# Fitting an antibody to a mycobacterial CdiI protein

The target is a CdiI immunity protein domain-containing protein from Mycobacteriaceae, possibly just one domain of it: MTLGDDFSLSDAIALYLKRYPGKNDEEFNAQYGSASDSALAGVKSILREAMQIEPDWDRLSLNEAGDYVESVIHDRYPDLNAKALEAIGNYYTFLMR

The starting binder is an antibody Fv: VH: QVQLVQSGAEVKKPGSSVKVSCKASGYTFSNSIYSWVRQAPGQGLEWMGRIPGYDGTTNYAQKFQGRVTITADKSTSTAYMELSSLRSEDTAVYYCARIDLGILDGSVLDYWGQGTTVTVSS VL: QSVLTQPPSASGTPGQRVTISCSGSSSNIGDYGVNWYQQLPGTAPKLLIYDALLDPRGVPDRFSGSKSGTSASLAISGLQSEDEADYYCAAWDGSSLTIVFGGGIKLTVL

Binder residues are marked VH or VL and numbered sequentially along each chain; unmarked residues are the target's. The site combines helices and loops. VH initially meets hydrophobic M51, W57, Y91 and M96 and acidic E54 and D58, while VL meets the loop from P21 to K23. Every structure and binding effect here, however believable, is computed rather than measured.

## CDR-H3 and CDR-L1

Problem: VH I103 only grazes Y91. What does VH I103G do?

Solution: It is expected to enhance affinity and becomes the running best. The glycine makes no lasting contact. Elsewhere, VL D51 gains a salt bridge to K44, VH N31 loses hydrogen bonds to I53 and Y92, and VH L104 leaves Y16. A more flexible loop may let the interface resettle.

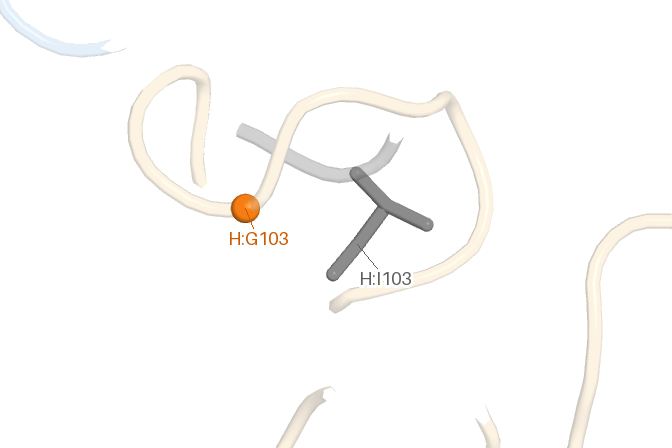
VH I103G, with no target residue near enough to draw; close-ups show old side chains in gray, new ones in orange and target residues in blue. Here and below, any dashes link polar atoms that lie close in one sampled model; the discussion ignores those that don't recur across predictions.

Problem: VL G33 has no stable contact with the target. How does VL G33D fare?

Solution: The prediction is essentially unchanged, so the running best stays. Aspartate forms a salt bridge with K23, but the cost of pulling both charges away from water may cancel the benefit.

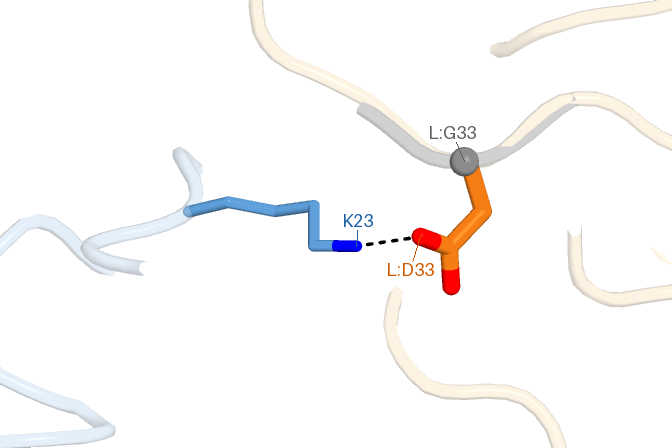
VL G33D beside K23, with the old binder overlaid on the new pose.

Problem: VH G102 hydrogen-bonds to R48 through its backbone. What follows from VH G102N?

Solution: This mutant comes out ahead in the prediction and is carried forward. Asparagine keeps the backbone bond and adds a hydrogen bond to Q52, which plausibly outweighs the loss of VH R50's bond to the L95 backbone.

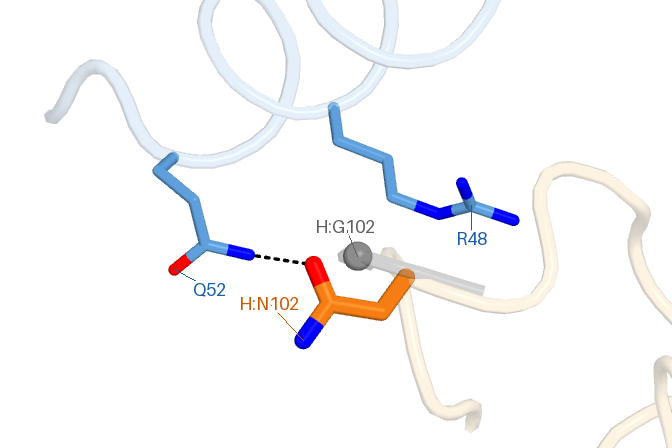
VH G102N with R48 and Q52.

## Around E54, W57 and M96

Problem: VH P52 rests against R97, while VH Y54 lies on W57 and hydrogen-bonds to the M96 backbone. What happens with VH P52L plus VH Y54L?

Solution: The calculation strongly disfavors the pair and yields no reliable binding arrangement. Losing proline's rigidity, tyrosine's contacts or both could be responsible.

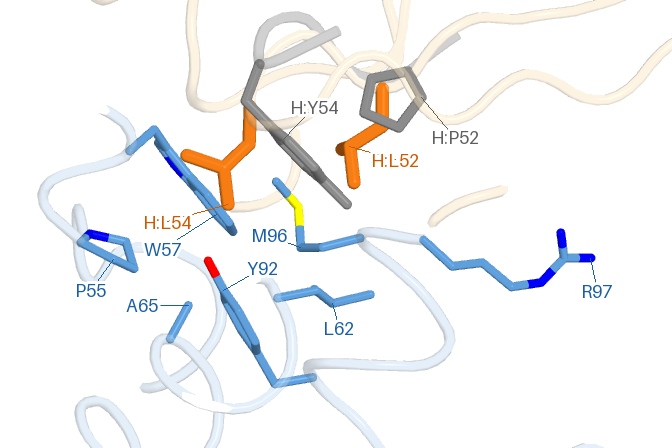
VH P52L and VH Y54L, overlaid on the earlier pose near W57, M96 and R97.

Problem: VH N31 sits against E54 and hydrogen-bonds to E54 and W57. What does VH N31M change?

Solution: The modelled interaction gets much weaker. Methionine touches E54, P55 and W57 without those hydrogen bonds, and VH T28 also loses its bond to E54. Nonpolar contact seems a poor substitute for the amide.

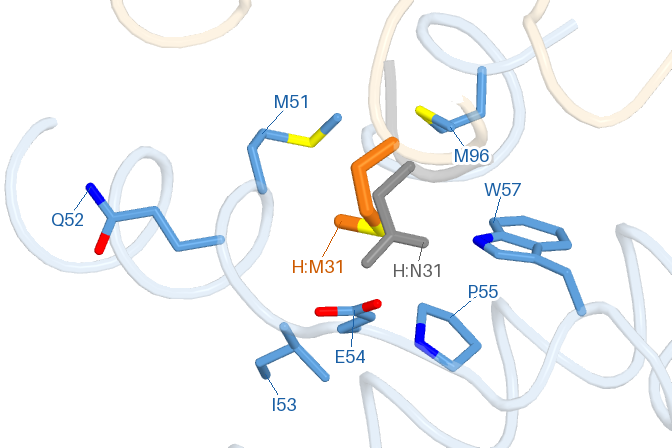
VH N31M among E54, P55 and W57.

Problem: How does a small polar side chain, VH N31S, compare with the asparagine bonded to E54 and W57?

Solution: It falls far behind in the prediction, with no dependable pose to inspect. Serine may be too short to reproduce the amide's hydrogen bonds.

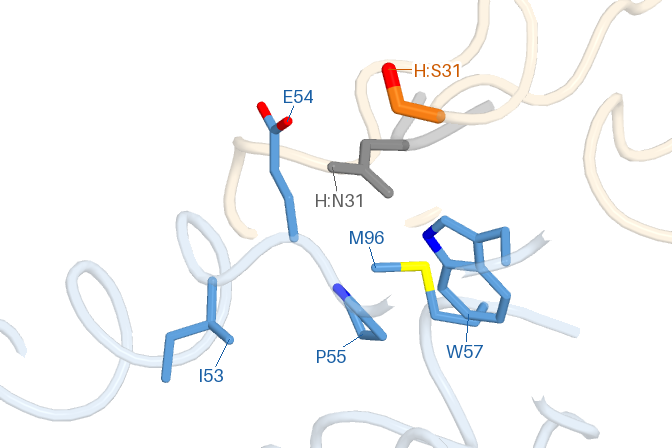
VH N31S near E54, P55 and W57.

Problem: VH N31 bonds to E54 and W57, and VH N102 to R48 and Q52. What about VH N31F with VH N102D?

Solution: Together they are expected to reduce affinity sharply, and the binder's placement is uncertain. Both mutations remove side-chain hydrogen-bond donors, a possible cause, but their effects cannot be separated.

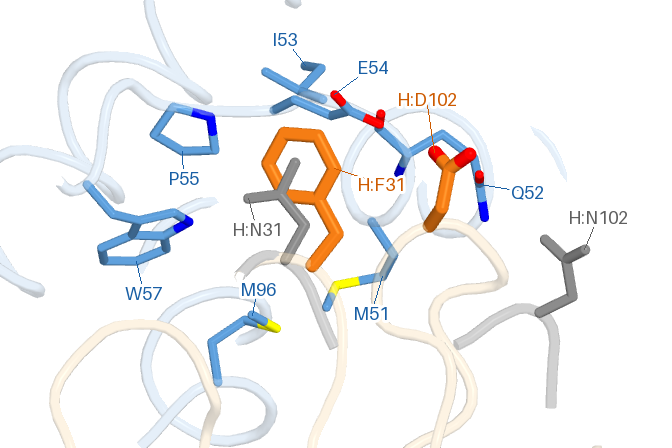
VH N31F and VH N102D, overlaid on the earlier pose near Q52, E54 and W57.

Problem: VH Y54 engages W57 and the M96 backbone. What is the effect of VH Y54K?

Solution: The mutant is heavily disfavored by the calculation. Lysine lies along W57 and M96 but makes no backbone hydrogen bond. A flexible chain probably cannot replace a rigid ring that holds a hydroxyl in position.

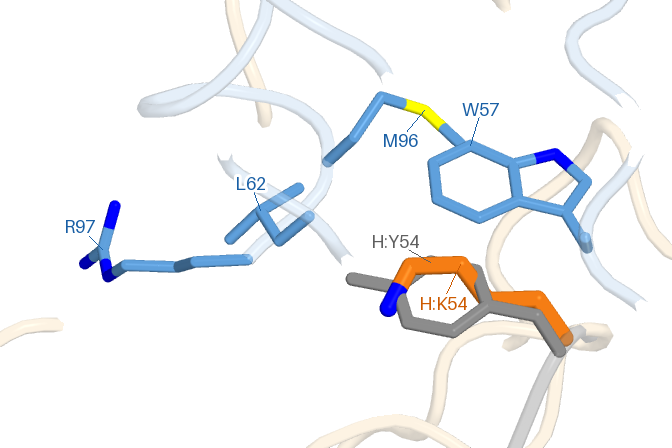
VH Y54K with W57, L62, M96 and R97.

Problem: VH N31 bonds to E54 and W57, whereas VL W92 has no persistent partner on the target. How do VH N31K and VL W92L fare together?

Solution: They come out far behind in the prediction. Lysine touches E54 without forming a salt bridge, and the new leucine makes no stable contact. VL L97 reaches F94, but VH T28 loses E54 and VH S30 loses W57. Earlier mutants point to the missing asparagine, though this pair cannot establish that.

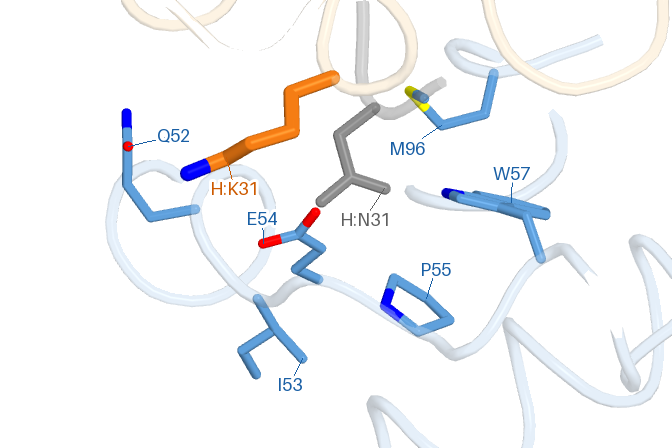
VH N31K near E54, P55 and W57.

## The aromatic patches and K23

Problem: VH P52 contacts R97, and VH L104 nestles among K44, L47, R48 and Y91, its backbone bonded to Y91. What do VH P52Y and VH L104Y do?

Solution: Predicted affinity drops steeply, and no trustworthy pose emerges. Either tyrosine might be too bulky for its place.

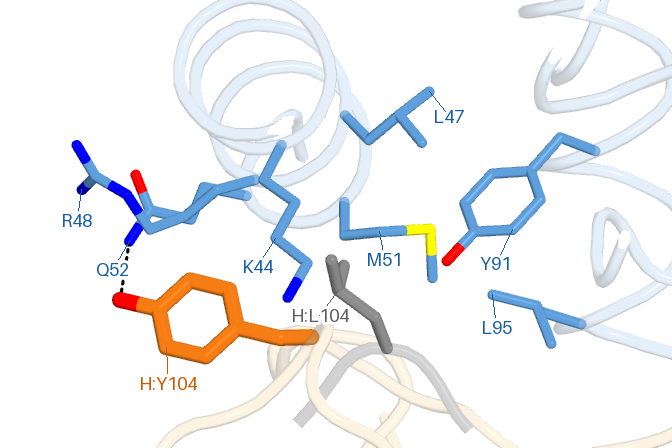
VH L104Y with K44, L47, R48 and Y91.

Problem: VH Y54 leans on W57 and bonds to the M96 backbone. How does another aromatic, VH Y54W, compare?

Solution: The modelled interaction becomes far weaker. Tryptophan contacts W57 and L62, but the M96 bond disappears and VH S30 slips off W57. As with lysine, the result suggests that tyrosine's well-placed hydroxyl matters.

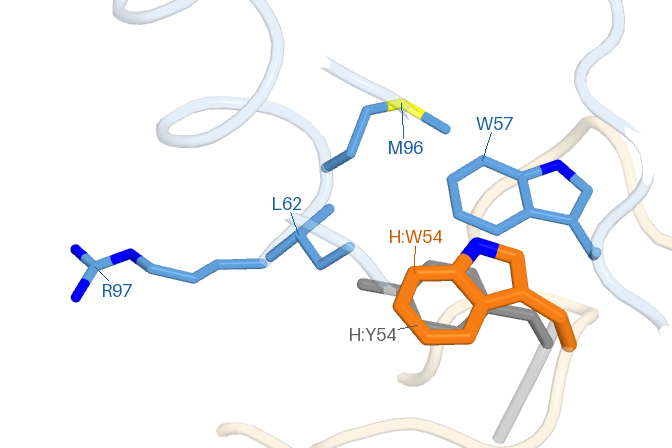
VH Y54W beside W57, L62 and M96.

Problem: Neither VL G33 nor VL W92 consistently touches the target. What happens when VL G33D and VL W92L are combined?

Solution: The pair is favored by the calculation, and both join the running best. Aspartate forms its salt bridge with K23, and leucine brushes F94. VH L104 regains Y16, while VH R50 settles against R97 and switches its hydrogen bond from that residue's backbone to L95's. Since VL G33D alone changed little, the leucine appears to contribute, perhaps by letting neighboring loops shift. Whether it needs the aspartate is unknown.

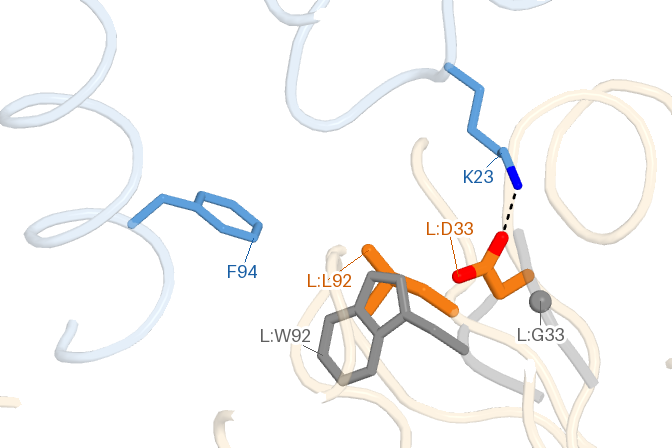
VL G33D and VL W92L with K23 and F94.

## The rim and core of the interface

Problem: VH S30 lightly touches W57 and M96. What does VH S30T do?

Solution: The calculation finds little difference, and the mutation is not kept. Threonine sits against W57 and VH R50 regains its R97 backbone bond, but VH N31 loses its bond to E54. These changes may offset each other.

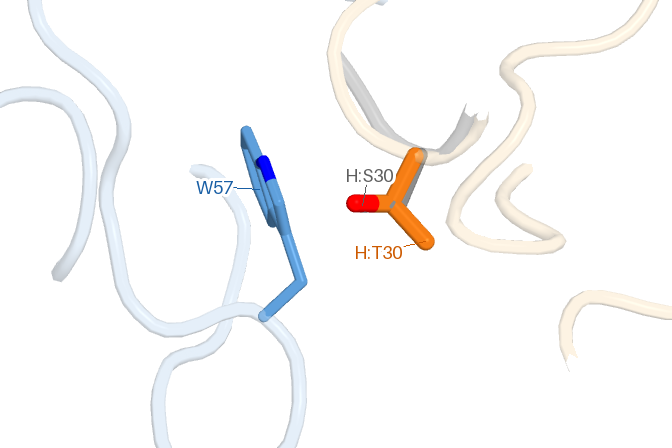
VH S30T next to W57.

Problem: VH P52 meets R97, while VH L104 now contacts Y16 and Y91 and bonds through its backbone to Y20. What about VH P52Y with VH L104I?

Solution: This mutant is expected to reduce affinity greatly, and its pose is unresolved. Every mutant replacing that proline has fared badly, suggesting that it shapes CDR-H2, but each carried another mutation too.

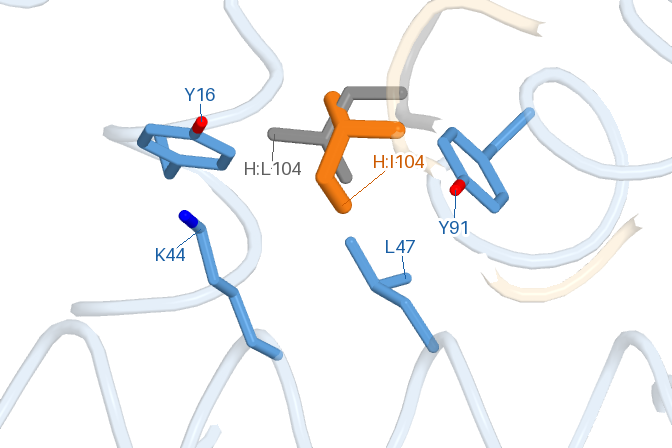
VH L104I with Y16, K44, L47 and Y91.

Problem: VH S32 skims M96, and VL Y32 lies against P21 and G22. How do VH S32R and VL Y32L perform?

Solution: They come out behind in the prediction. Arginine only grazes Q52, and leucine makes faint contact with P21 and K23. VH N31's bond to E54 and VH L104's contact with Y16 also go. Losing the flat ring against the target loop may matter, though the arginine could share the blame.

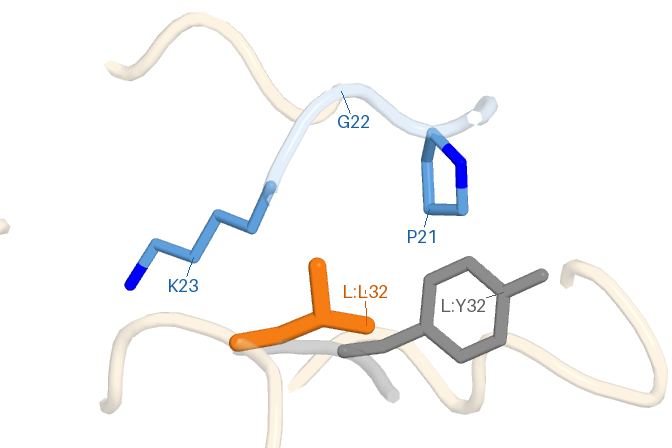
VL Y32L beside P21, G22 and K23.

Problem: VH G106 makes glancing contact with L95. What follows from VH G106I?

Solution: The calculation disfavors it by a wide margin. Isoleucine presses against L95 and packing increases at W57 and M96, but hydrogen bonds from VH R50 to L95 and VH N31 to E54 vanish. The added bulk may push these partners out of alignment.

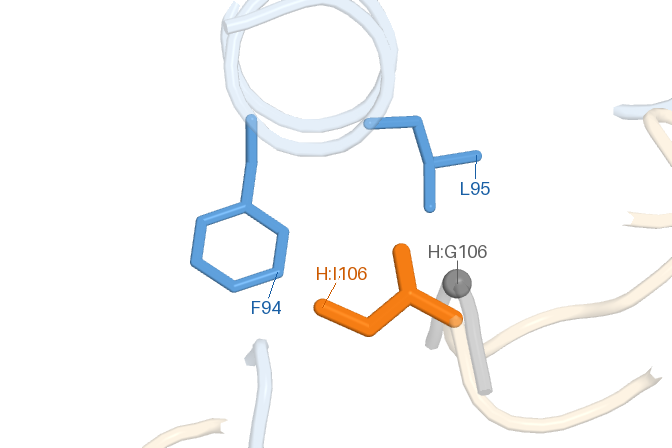
VH G106I near F94 and L95.

Problem: VH S30 just reaches W57 and M96. What happens when VH S30G removes its side chain?

Solution: Predicted affinity holds roughly level, so the running best is unchanged. Glycine keeps the same faint contacts, and VH R50 gains a bond to the R97 backbone. This position seems tolerant of small residues.

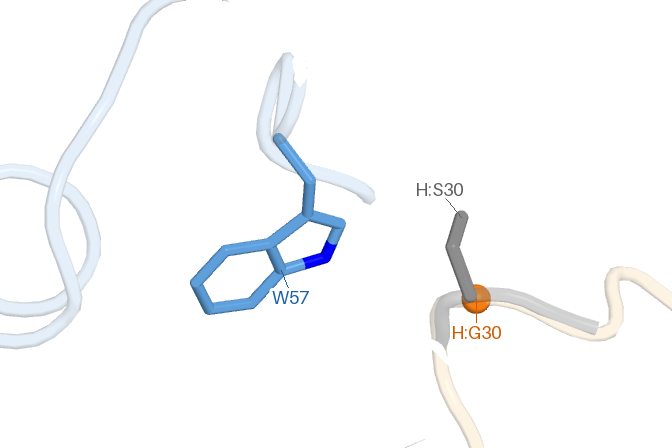
VH S30G next to W57.

## The whole interface

The overall best design carries VH G102N, VH I103G, VL G33D and VL W92L. It comes out far ahead of the start in the prediction, with a confidently modelled interface.

Its sequence is: VH: QVQLVQSGAEVKKPGSSVKVSCKASGYTFSNSIYSWVRQAPGQGLEWMGRIPGYDGTTNYAQKFQGRVTITADKSTSTAYMELSSLRSEDTAVYYCARIDLNGLDGSVLDYWGQGTTVTVSS VL: QSVLTQPPSASGTPGQRVTISCSGSSSNIGDYDVNWYQQLPGTAPKLLIYDALLDPRGVPDRFSGSKSGTSASLAISGLQSEDEADYYCAALDGSSLTIVFGGGIKLTVL

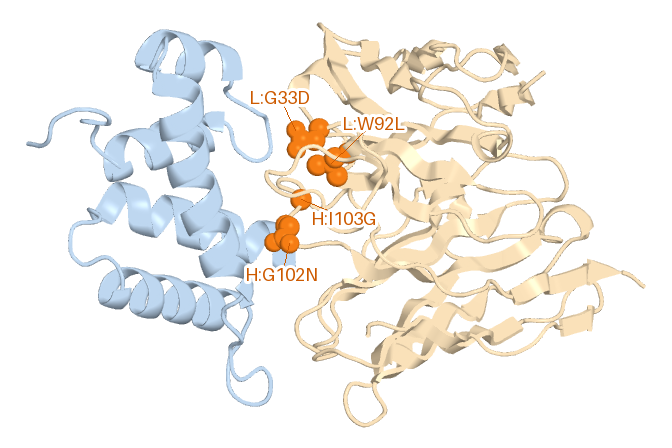
The final complex, with the target pale blue, the binder pale orange and side chains that differ from the start as orange spheres.

The predictions favor precisely placed hydrogen bonds around a hydrophobic center. The clearest preferences are asparagine at VH 31, bonding to E54 and W57, and tyrosine at VH 54, covering W57 while bonding to the M96 backbone. VH I33 and VH L101 supply nonpolar contact with the target's methionines. VH P52 on R97, VH L104 on Y16 and Y91, and VL Y32 on P21 and G22 also look worth keeping, although they were changed only in paired mutations.

The calculation also favors asparagine and glycine at VH 102 and 103, and an aspartate facing K23 at VL 33 when paired with leucine at VL 92. It argues against bulk at VH 106, and against trading the hydrogen bonds of VH N31 or VH Y54 for extra packing.